Scientist: The target is a polynucleotide kinase PNKP phosphatase domain-containing protein from Bdellovibrionota.

Target sequence: MNSAKKRAIIVDLDGTLANCDHRVHHVEKTPKDWVAFNRDMGLDEINSWCAELVAAMEEKGFKILLLTGRGEESRNQTEEWLEKYQVPYTELYMRKAQDSREDSEIKREIFLDFIRPEYETLFVVEDRLSVVEMWRKLNITCLQCDWGNF

Starting minibinder: GLAPVAGKPELEINREFRRLAREYWDRISALMKAGRTEESERARAELRELIDEWDRLVAEARARARAQ

A model of the two together, with the target as the first chain:
Amino acid sequence: MNSAKKRAIIVDLDGTLANCDHRVHHVEKTPKDWVAFNRDMGLDEINSWCAELVAAMEEKGFKILLLTGRGEESRNQTEEWLEKYQVPYTELYMRKAQDSREDSEIKREIFLDFIRPEYETLFVVEDRLSVVEMWRKLNITCLQCDWGNF
Amino acid sequence: GLAPVAGKPELEINREFRRLAREYWDRISALMKAGRTEESERARAELRELIDEWDRLVAEARARARAQ
């Protein structure tokens, strides 16, 4: 194990750091309206429990890595939201534009390619079961914070 | 590097850091897709150095803010 790796935690956005309750109705119907769901993300409130966790871990010296299924086309809106709430993150990893694979697959790929080589991950915070199961199969502690039914 | 934002408020340091880090992310991803492993490893090493520089500048900016 490379003892020089920086320590980190990984934190999801939608349903974890970001409260998306006001926009889930767009995707609780058939067909799901992902365009409307994504359009309103700038209006999310931050989940204070998660903001407190992130702040505490950063204060202890952990790097805060944000890993989201949001696509790169939403990067500017997402970064503006993060600045509004003064989230002390190191890097924001997002889904590549036009990559329609499941969240679990894109997050696994980003972790293996870009996070694991550089960081020792203490734990991940997630809400969606398929993603939680992916983390646990990689033998990484994953804190499931909600039902993640969307 | 981050020399142009040294001495600036933390918000400006973070914006420039994240802009450069995203450029590294994009370059590393493209190099890996093309199978150019040695080049991707060099880009990773440069990103590690950028992160270390960022840590120093943020610590300095926070110290300046506390002194005000």
């Amino acid at each position: 194990m490379n003892s020089a790796k920086k320590r980190a935690i990984i934190v999801d956005l939608d349903g974890t750091l970001a409260n998306c309750d006001h926009r889930v109705h767009h995707v609780e119907k058939t067909p799901k309206d992902w365009v409307a769901f994504n359009r309103d993300m700038g209006l999310d409130e931050i989940n204070s429990w998660c903001a407190e966790l992130v702040a505490a871990m950063e204060e202890k010296g952990f790097k805060i890595l944000l890993l989201t299924g949001r696509g790169e086309e939403s990067r500017n809106q997402t970064e503006e939201w993060l600045e509004k709430y003064q989230v002390p993150y190191t890097e924001l990893y997002m889904r590549k534009a036009q990559d329609s694979r499941e969240d679990s697959e894109i997050k696994r790929e980003i972790f293996l390619d870009f996070i694991r080589p550089e960081y020792e991950t203490l734990f991940v915070v997630e809400d969606r079961l398929s993603v939680v199961e992916m983390w646990r199969k990689l033998n990484i502690t994953c804190l499931q914070c909600d039902w993640g039914n969307f | 590097g981050l020399a142009p934002v040294a001495g600036k408020p933390e918000l400006e340091i973070n914006r420039e850091f994240r802009r450069l880090a995203r450029e590294y992310w994009d370059r590393i991803s493209a190099l890996m897709k093309a199978g150019r492993t040695e080049e991707s490893e060099r880009a990773r090493a440069e990103l590690r150095e950028l992160i270390d520089e960022w840590d120093r500048l943020v610590a300095e900016a926070r110290a300046r803010a506390r002194a005000q």

Colleague: All the structures and binding outcomes here are computational estimates, and none has been measured.

Scientist: In the binder's first helix, W25 packs against target Y93 and F114, and S29 against F114. What does W25R/S29E do?

Colleague: It is predicted to bind much more tightly and becomes the best design so far. R25 preserves the aromatic packing, while E29 stays against F114 and forms a salt bridge with target K96. Binder R22 also pairs with target E79. Adding charge pairs without sacrificing packing probably helps, though neither mutation can be credited alone.

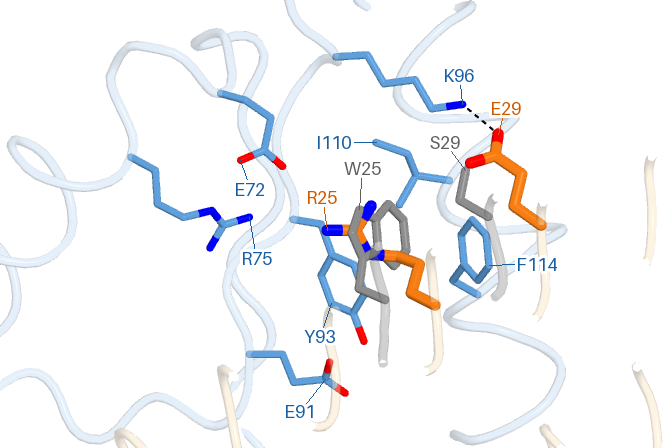
W25R/S29E near target Y93, K96 and F114, with old side chains gray, new ones orange and target residues blue. Dashes in these pictures mark polar contacts in a single prediction; the text follows the consensus of the predictions, so the two can differ.

Scientist: Binder F17 rests on target T90 and E91, and D52, in the second helix, pairs with target K6. How about F17R/D52V?

Colleague: That comes out far behind in the prediction. R17 bonds to the T90 backbone and pairs with E91, but valine scarcely reaches K6. Losing the ring, the acid or both apparently outweighs the new bonds.

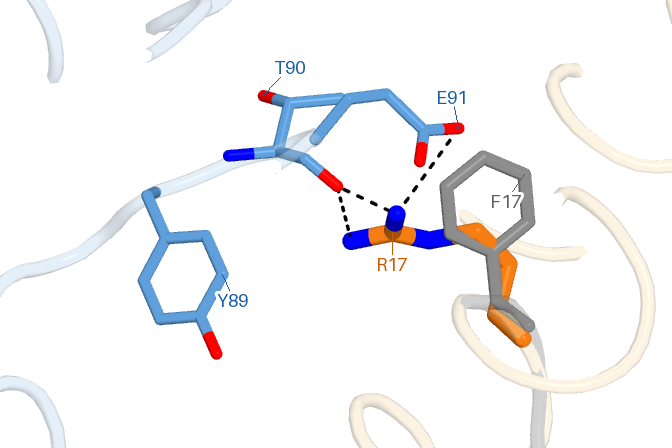
F17R beside target Y89, T90 and E91.

Scientist: And F17L alone, at that same T90 and E91 patch?

Colleague: It is expected to hurt. Leucine makes no lasting target contact, suggesting that a greasy side chain cannot simply stand in for the longer, flat ring.

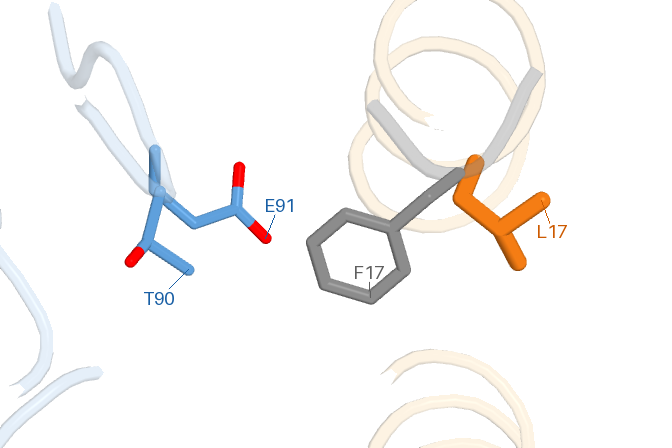
F17L beside target T90 and E91.

Scientist: Binder L11 touches target E83, while R22 lies against target R75 and pairs with E79. What about L11F/R22Q?

Colleague: Predicted binding is about the same, so the variant is not kept. F11 has no stable contact, Q22 only grazes the target, and binder R15 loses its bridge to E83. These contacts may be dispensable, or relief from repulsion by R75 may offset their loss.

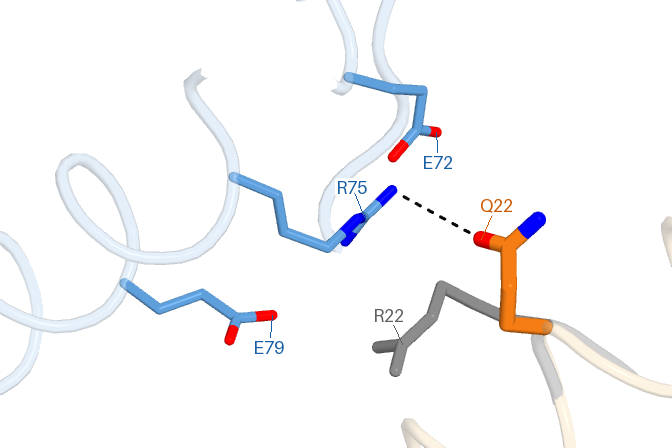
R22Q near target E72, R75 and E79.

Scientist: R15H/I28R changes the binder's partners for target E83 and F114, respectively. How does it fare?

Colleague: It is predicted to bind far more weakly. H15 keeps a hydrogen bond to E83, while R28 leaves F114 for the target's D113 backbone, which binder R44 releases. Since the previous variant tolerated losing the E83 bridge, I suspect the disruption around F114, but neither mutation is isolated.

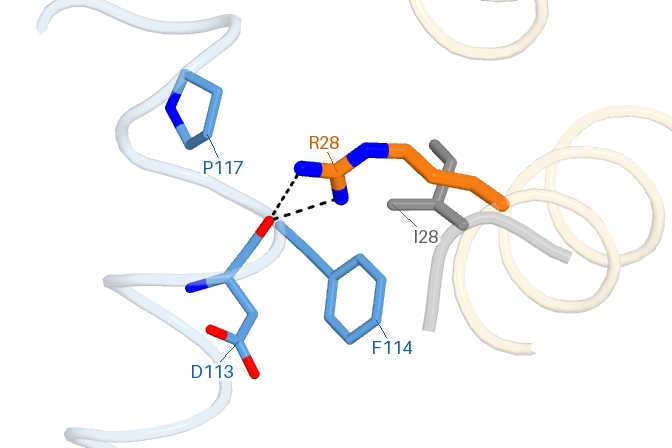
I28R near target D113, F114 and P117.

Scientist: What about F17L/K33R, changing the ring on target T90 and E91 and a binder lysine near target K96?

Colleague: The prediction puts it well behind. Both new side chains only brush the target, and binder R18 loses its bond to the T90 backbone. F17L was already unfavorable alone, and the contacts don't clearly explain the larger drop.

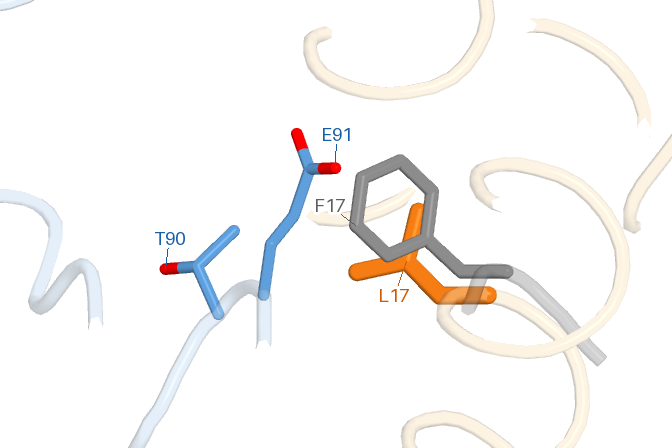
F17L beside target T90 and E91.

Scientist: Binder R18 packs against target Y89 and hydrogen-bonds to it and to the T90 backbone. R48, in the second helix, pairs with target E118. What happens with R18G/R48Y?

Colleague: It is expected to hurt badly, and no reliable bound arrangement emerges. Glycine removes the bonding side chain and can loosen a helix, while tyrosine lacks the charge for E118. Either could be responsible.

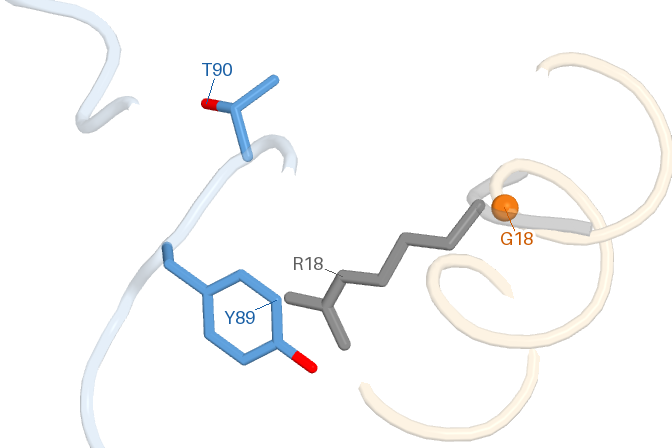
R18G near target Y89 and T90, with the variant laid onto the earlier design's pose.

Scientist: Binder M32 grazes target D113, and W54, in the second helix, packs against target K63 and T90. And M32N/W54T?

Colleague: The prediction hardly moves, so the best design so far stands. Neither replacement holds a target contact, although binder D26 gains a bridge to target K96. The bulky tryptophan seems to contribute little overall.

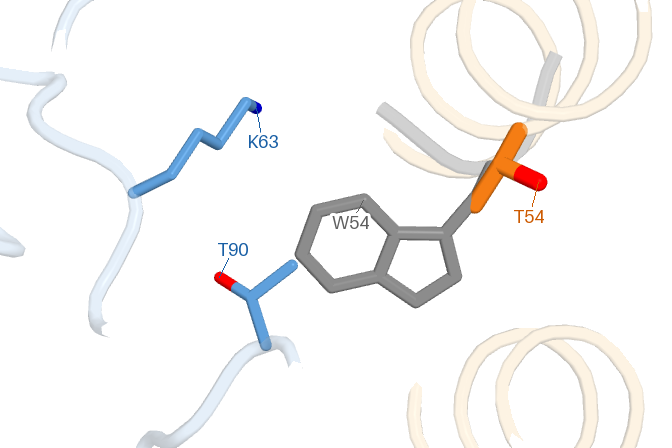
W54T near target K63 and T90.

Scientist: In the second helix, R44 bonds to the target's D113 backbone, touches P117 and pairs with E118. What does R44M do?

Colleague: It falls far behind in the prediction, with no dependable placement on the target. Methionine is long and flexible but offers neither charge nor hydrogen-bond donors, so arginine's polar tip probably anchors this region.

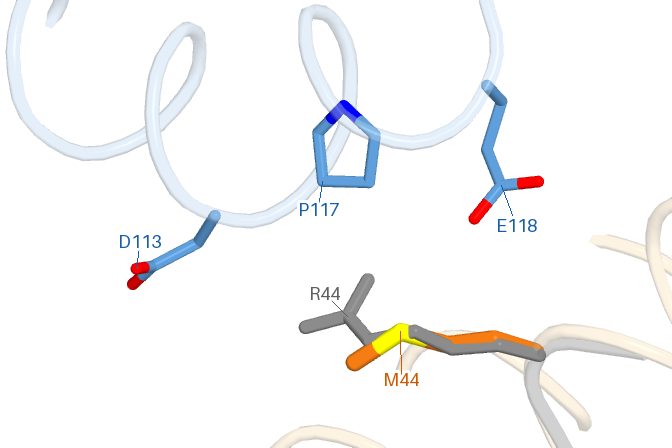
R44M near target D113, P117 and E118, with the variant laid onto the earlier design's pose.

Scientist: Back at the binder's ring on target T90 and E91, what about F17H?

Colleague: Binding is expected to be roughly unchanged, and F17 stays. Histidine bonds to the T90 backbone, while binder R18 loses its bond there. Given the leucine result, a flat ring may suit this position, even a polar one.

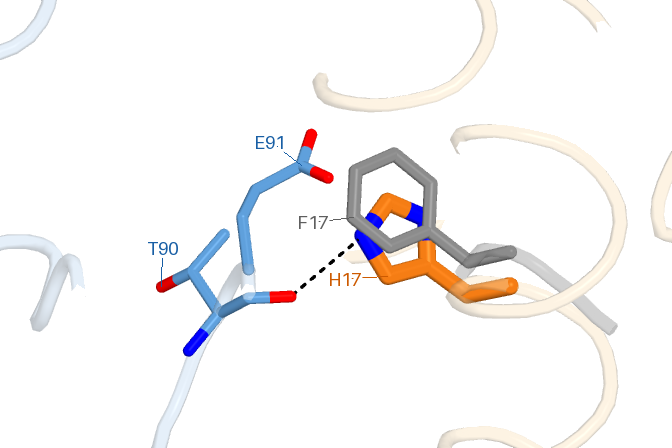
F17H beside target T90 and E91.

Scientist: Binder R25 lies against target Y93 and F114. How does R25L fare?

Colleague: Predicted binding is much weaker, and the complex can't be modelled with confidence. Tryptophan and arginine both offer long reach and a flat surface for aromatic neighbors, which leucine lacks. Arginine's charge may also suit the nearby target E91.

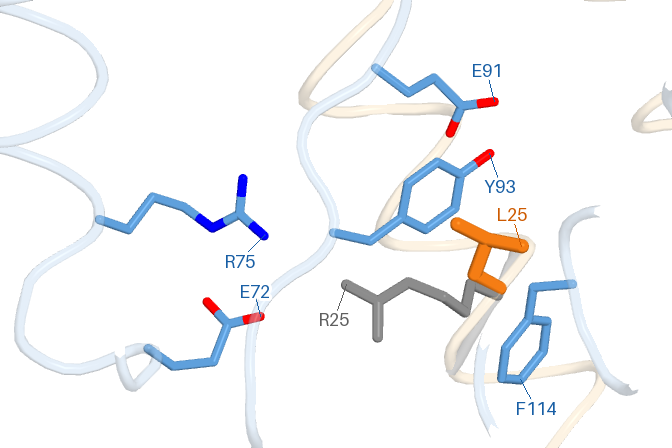
R25L near target E91, Y93 and F114, with the variant laid onto the earlier design's pose.

Scientist: What about W54R, replacing the binder's tryptophan against target K63 and T90?

Colleague: It comes out ahead in the prediction, making W25R/S29E/W54R the best design so far. R54 sits near the similarly charged K63, which hardly explains a gain. Binder D26 pairs with target K96, suggesting a small shift in fit, but that bridge also appeared with M32N/W54T without benefit.

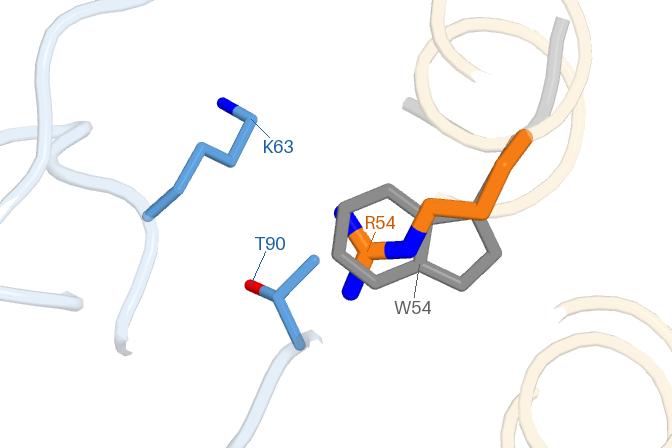
W54R near target K63 and T90.

Scientist: Then R54L, changing that arginine near target K63?

Colleague: The variant is predicted to bind more weakly. Leucine just brushes target T90, while binder D26 loses target K96 and binder I51 loses target E118. Removing the like charge brings no net benefit, perhaps because the wider fit changes.

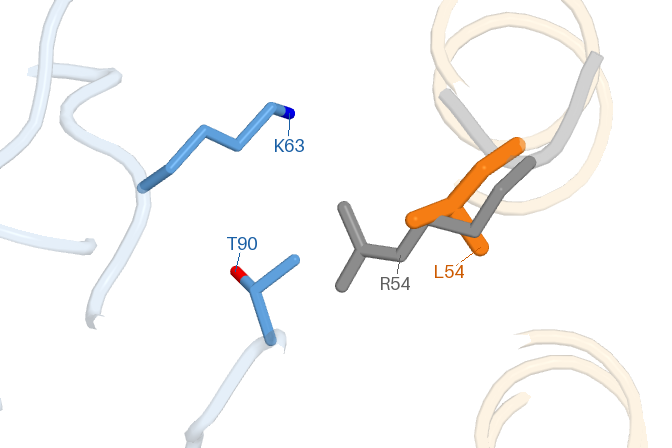
R54L near target K63 and T90.

Scientist: R22M/R54W changes the binder arginines beside target R75 and E79 and beside K63. What happens?

Colleague: That is expected to hurt. M22 still touches R75 but cannot pair with E79. W54 regains its packing on K63 and T90, and the bridge from binder D26 disappears. Undoing W54R could account for the decline without any cost from methionine.

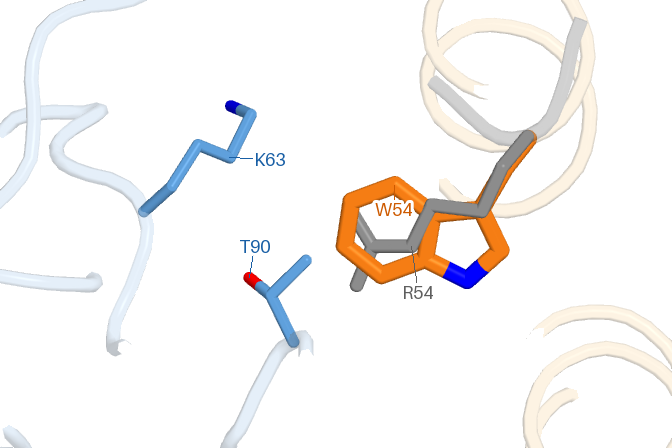
R54W near target K63 and T90.

Scientist: And R48Y/R54E, at the binder's partner for target E118 and its neighbor to target K63?

Colleague: It comes out a long way behind in the prediction, and the binder docks differently. Y48 meets target L112 and D113, while E54 pairs with target K5 and R116. Both variants containing R48Y lose the established pose, hinting that the E118 bridge helps position the binder, though each carries another mutation.

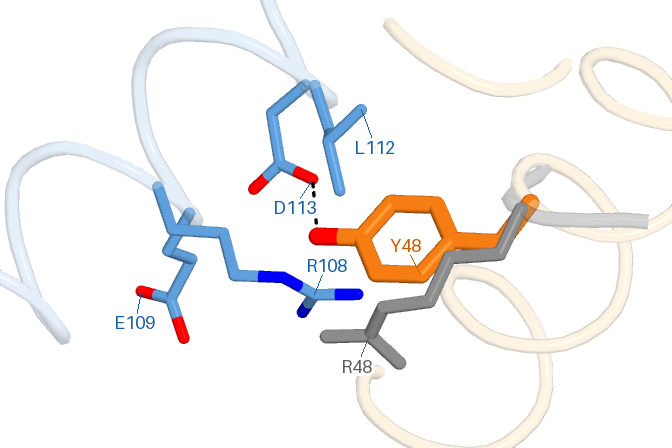
R48Y near target L112 and D113, with the old binder laid onto the new pose.

Scientist: How about R54Y alone, again beside target K63?

Colleague: Modelled binding is far weaker. Tyrosine only skims target Y89 and T90, and binder D26 again loses target K96. The ring finds little to pack against, but the contacts don't explain so large a drop.

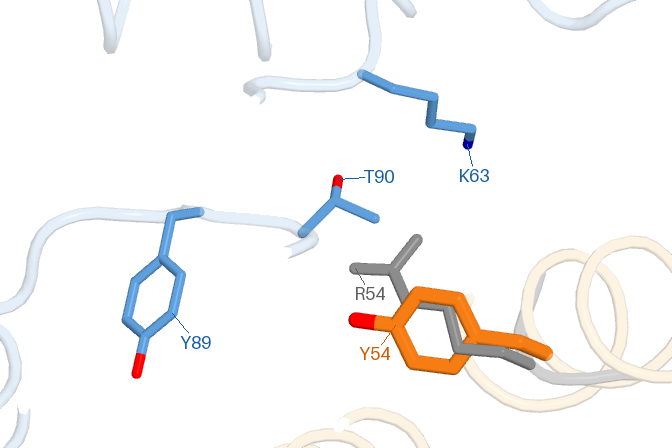
R54Y near target K63, Y89 and T90.

Scientist: Binder A21, in the first helix, hardly reaches target E91, and D52 pairs with target K6. What does A21Y/D52Q do?

Colleague: It is expected to hurt considerably. Y21 packs against target E91 and Y93 and hydrogen-bonds to Y93, but binder F17 and R25 lose their contacts with E91. Neutral Q52 gives up the K6 bridge. Crowding, the missing charge or both could be the cause.

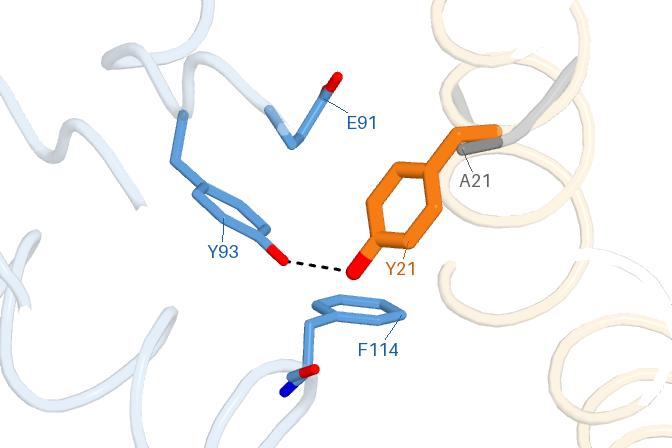
A21Y near target E91, Y93 and F114.

Scientist: Which design is best overall, and what does this target want?

Colleague: W25R/S29E/W54R, which is predicted to bind far more tightly than the starting design.

Final sequence: GLAPVAGKPELEINREFRRLAREYRDRIEALMKAGRTEESERARAELRELIDERDRLVAEARARARAQ

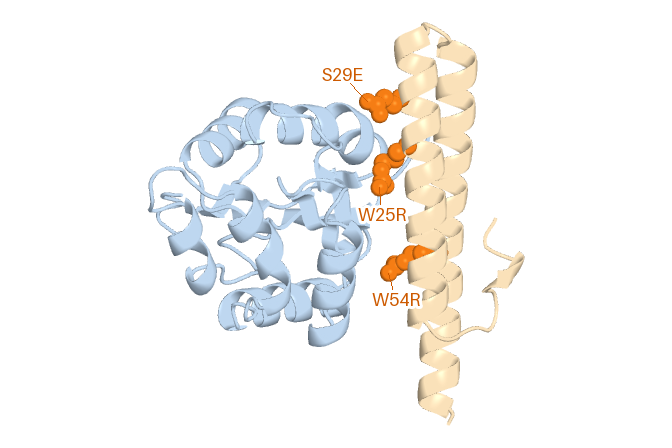
The final complex, with the target pale blue, the binder pale orange and side chains that differ from the start as orange spheres.

Colleague: The predictions favor packing surrounded by complementary charges. On the binder's first helix, they favor R25 against target Y93, F114 and E91, I28 against F114, and acids at 26 and 29 facing K96. Position 17 suits phenylalanine or histidine, and R18 bonds to target Y89 and T90.

On the second helix, they favor R44 at the target's D113 backbone, R48 at E118, and acids at 52 and 55 facing K6 and K63. Arginine does best at 54, for unclear reasons. Support for the individual roles of 18, 28, 29, 48 and 52 comes from paired mutations, and for 26 and 55 from modelled contacts alone.

The predictions argue against leucine at 17 or 25, methionine at 44, and leucine or tyrosine at 54. New contacts that displace existing ones also deserve caution, as do changes that neutralize the binder's partners for target K6 and E118.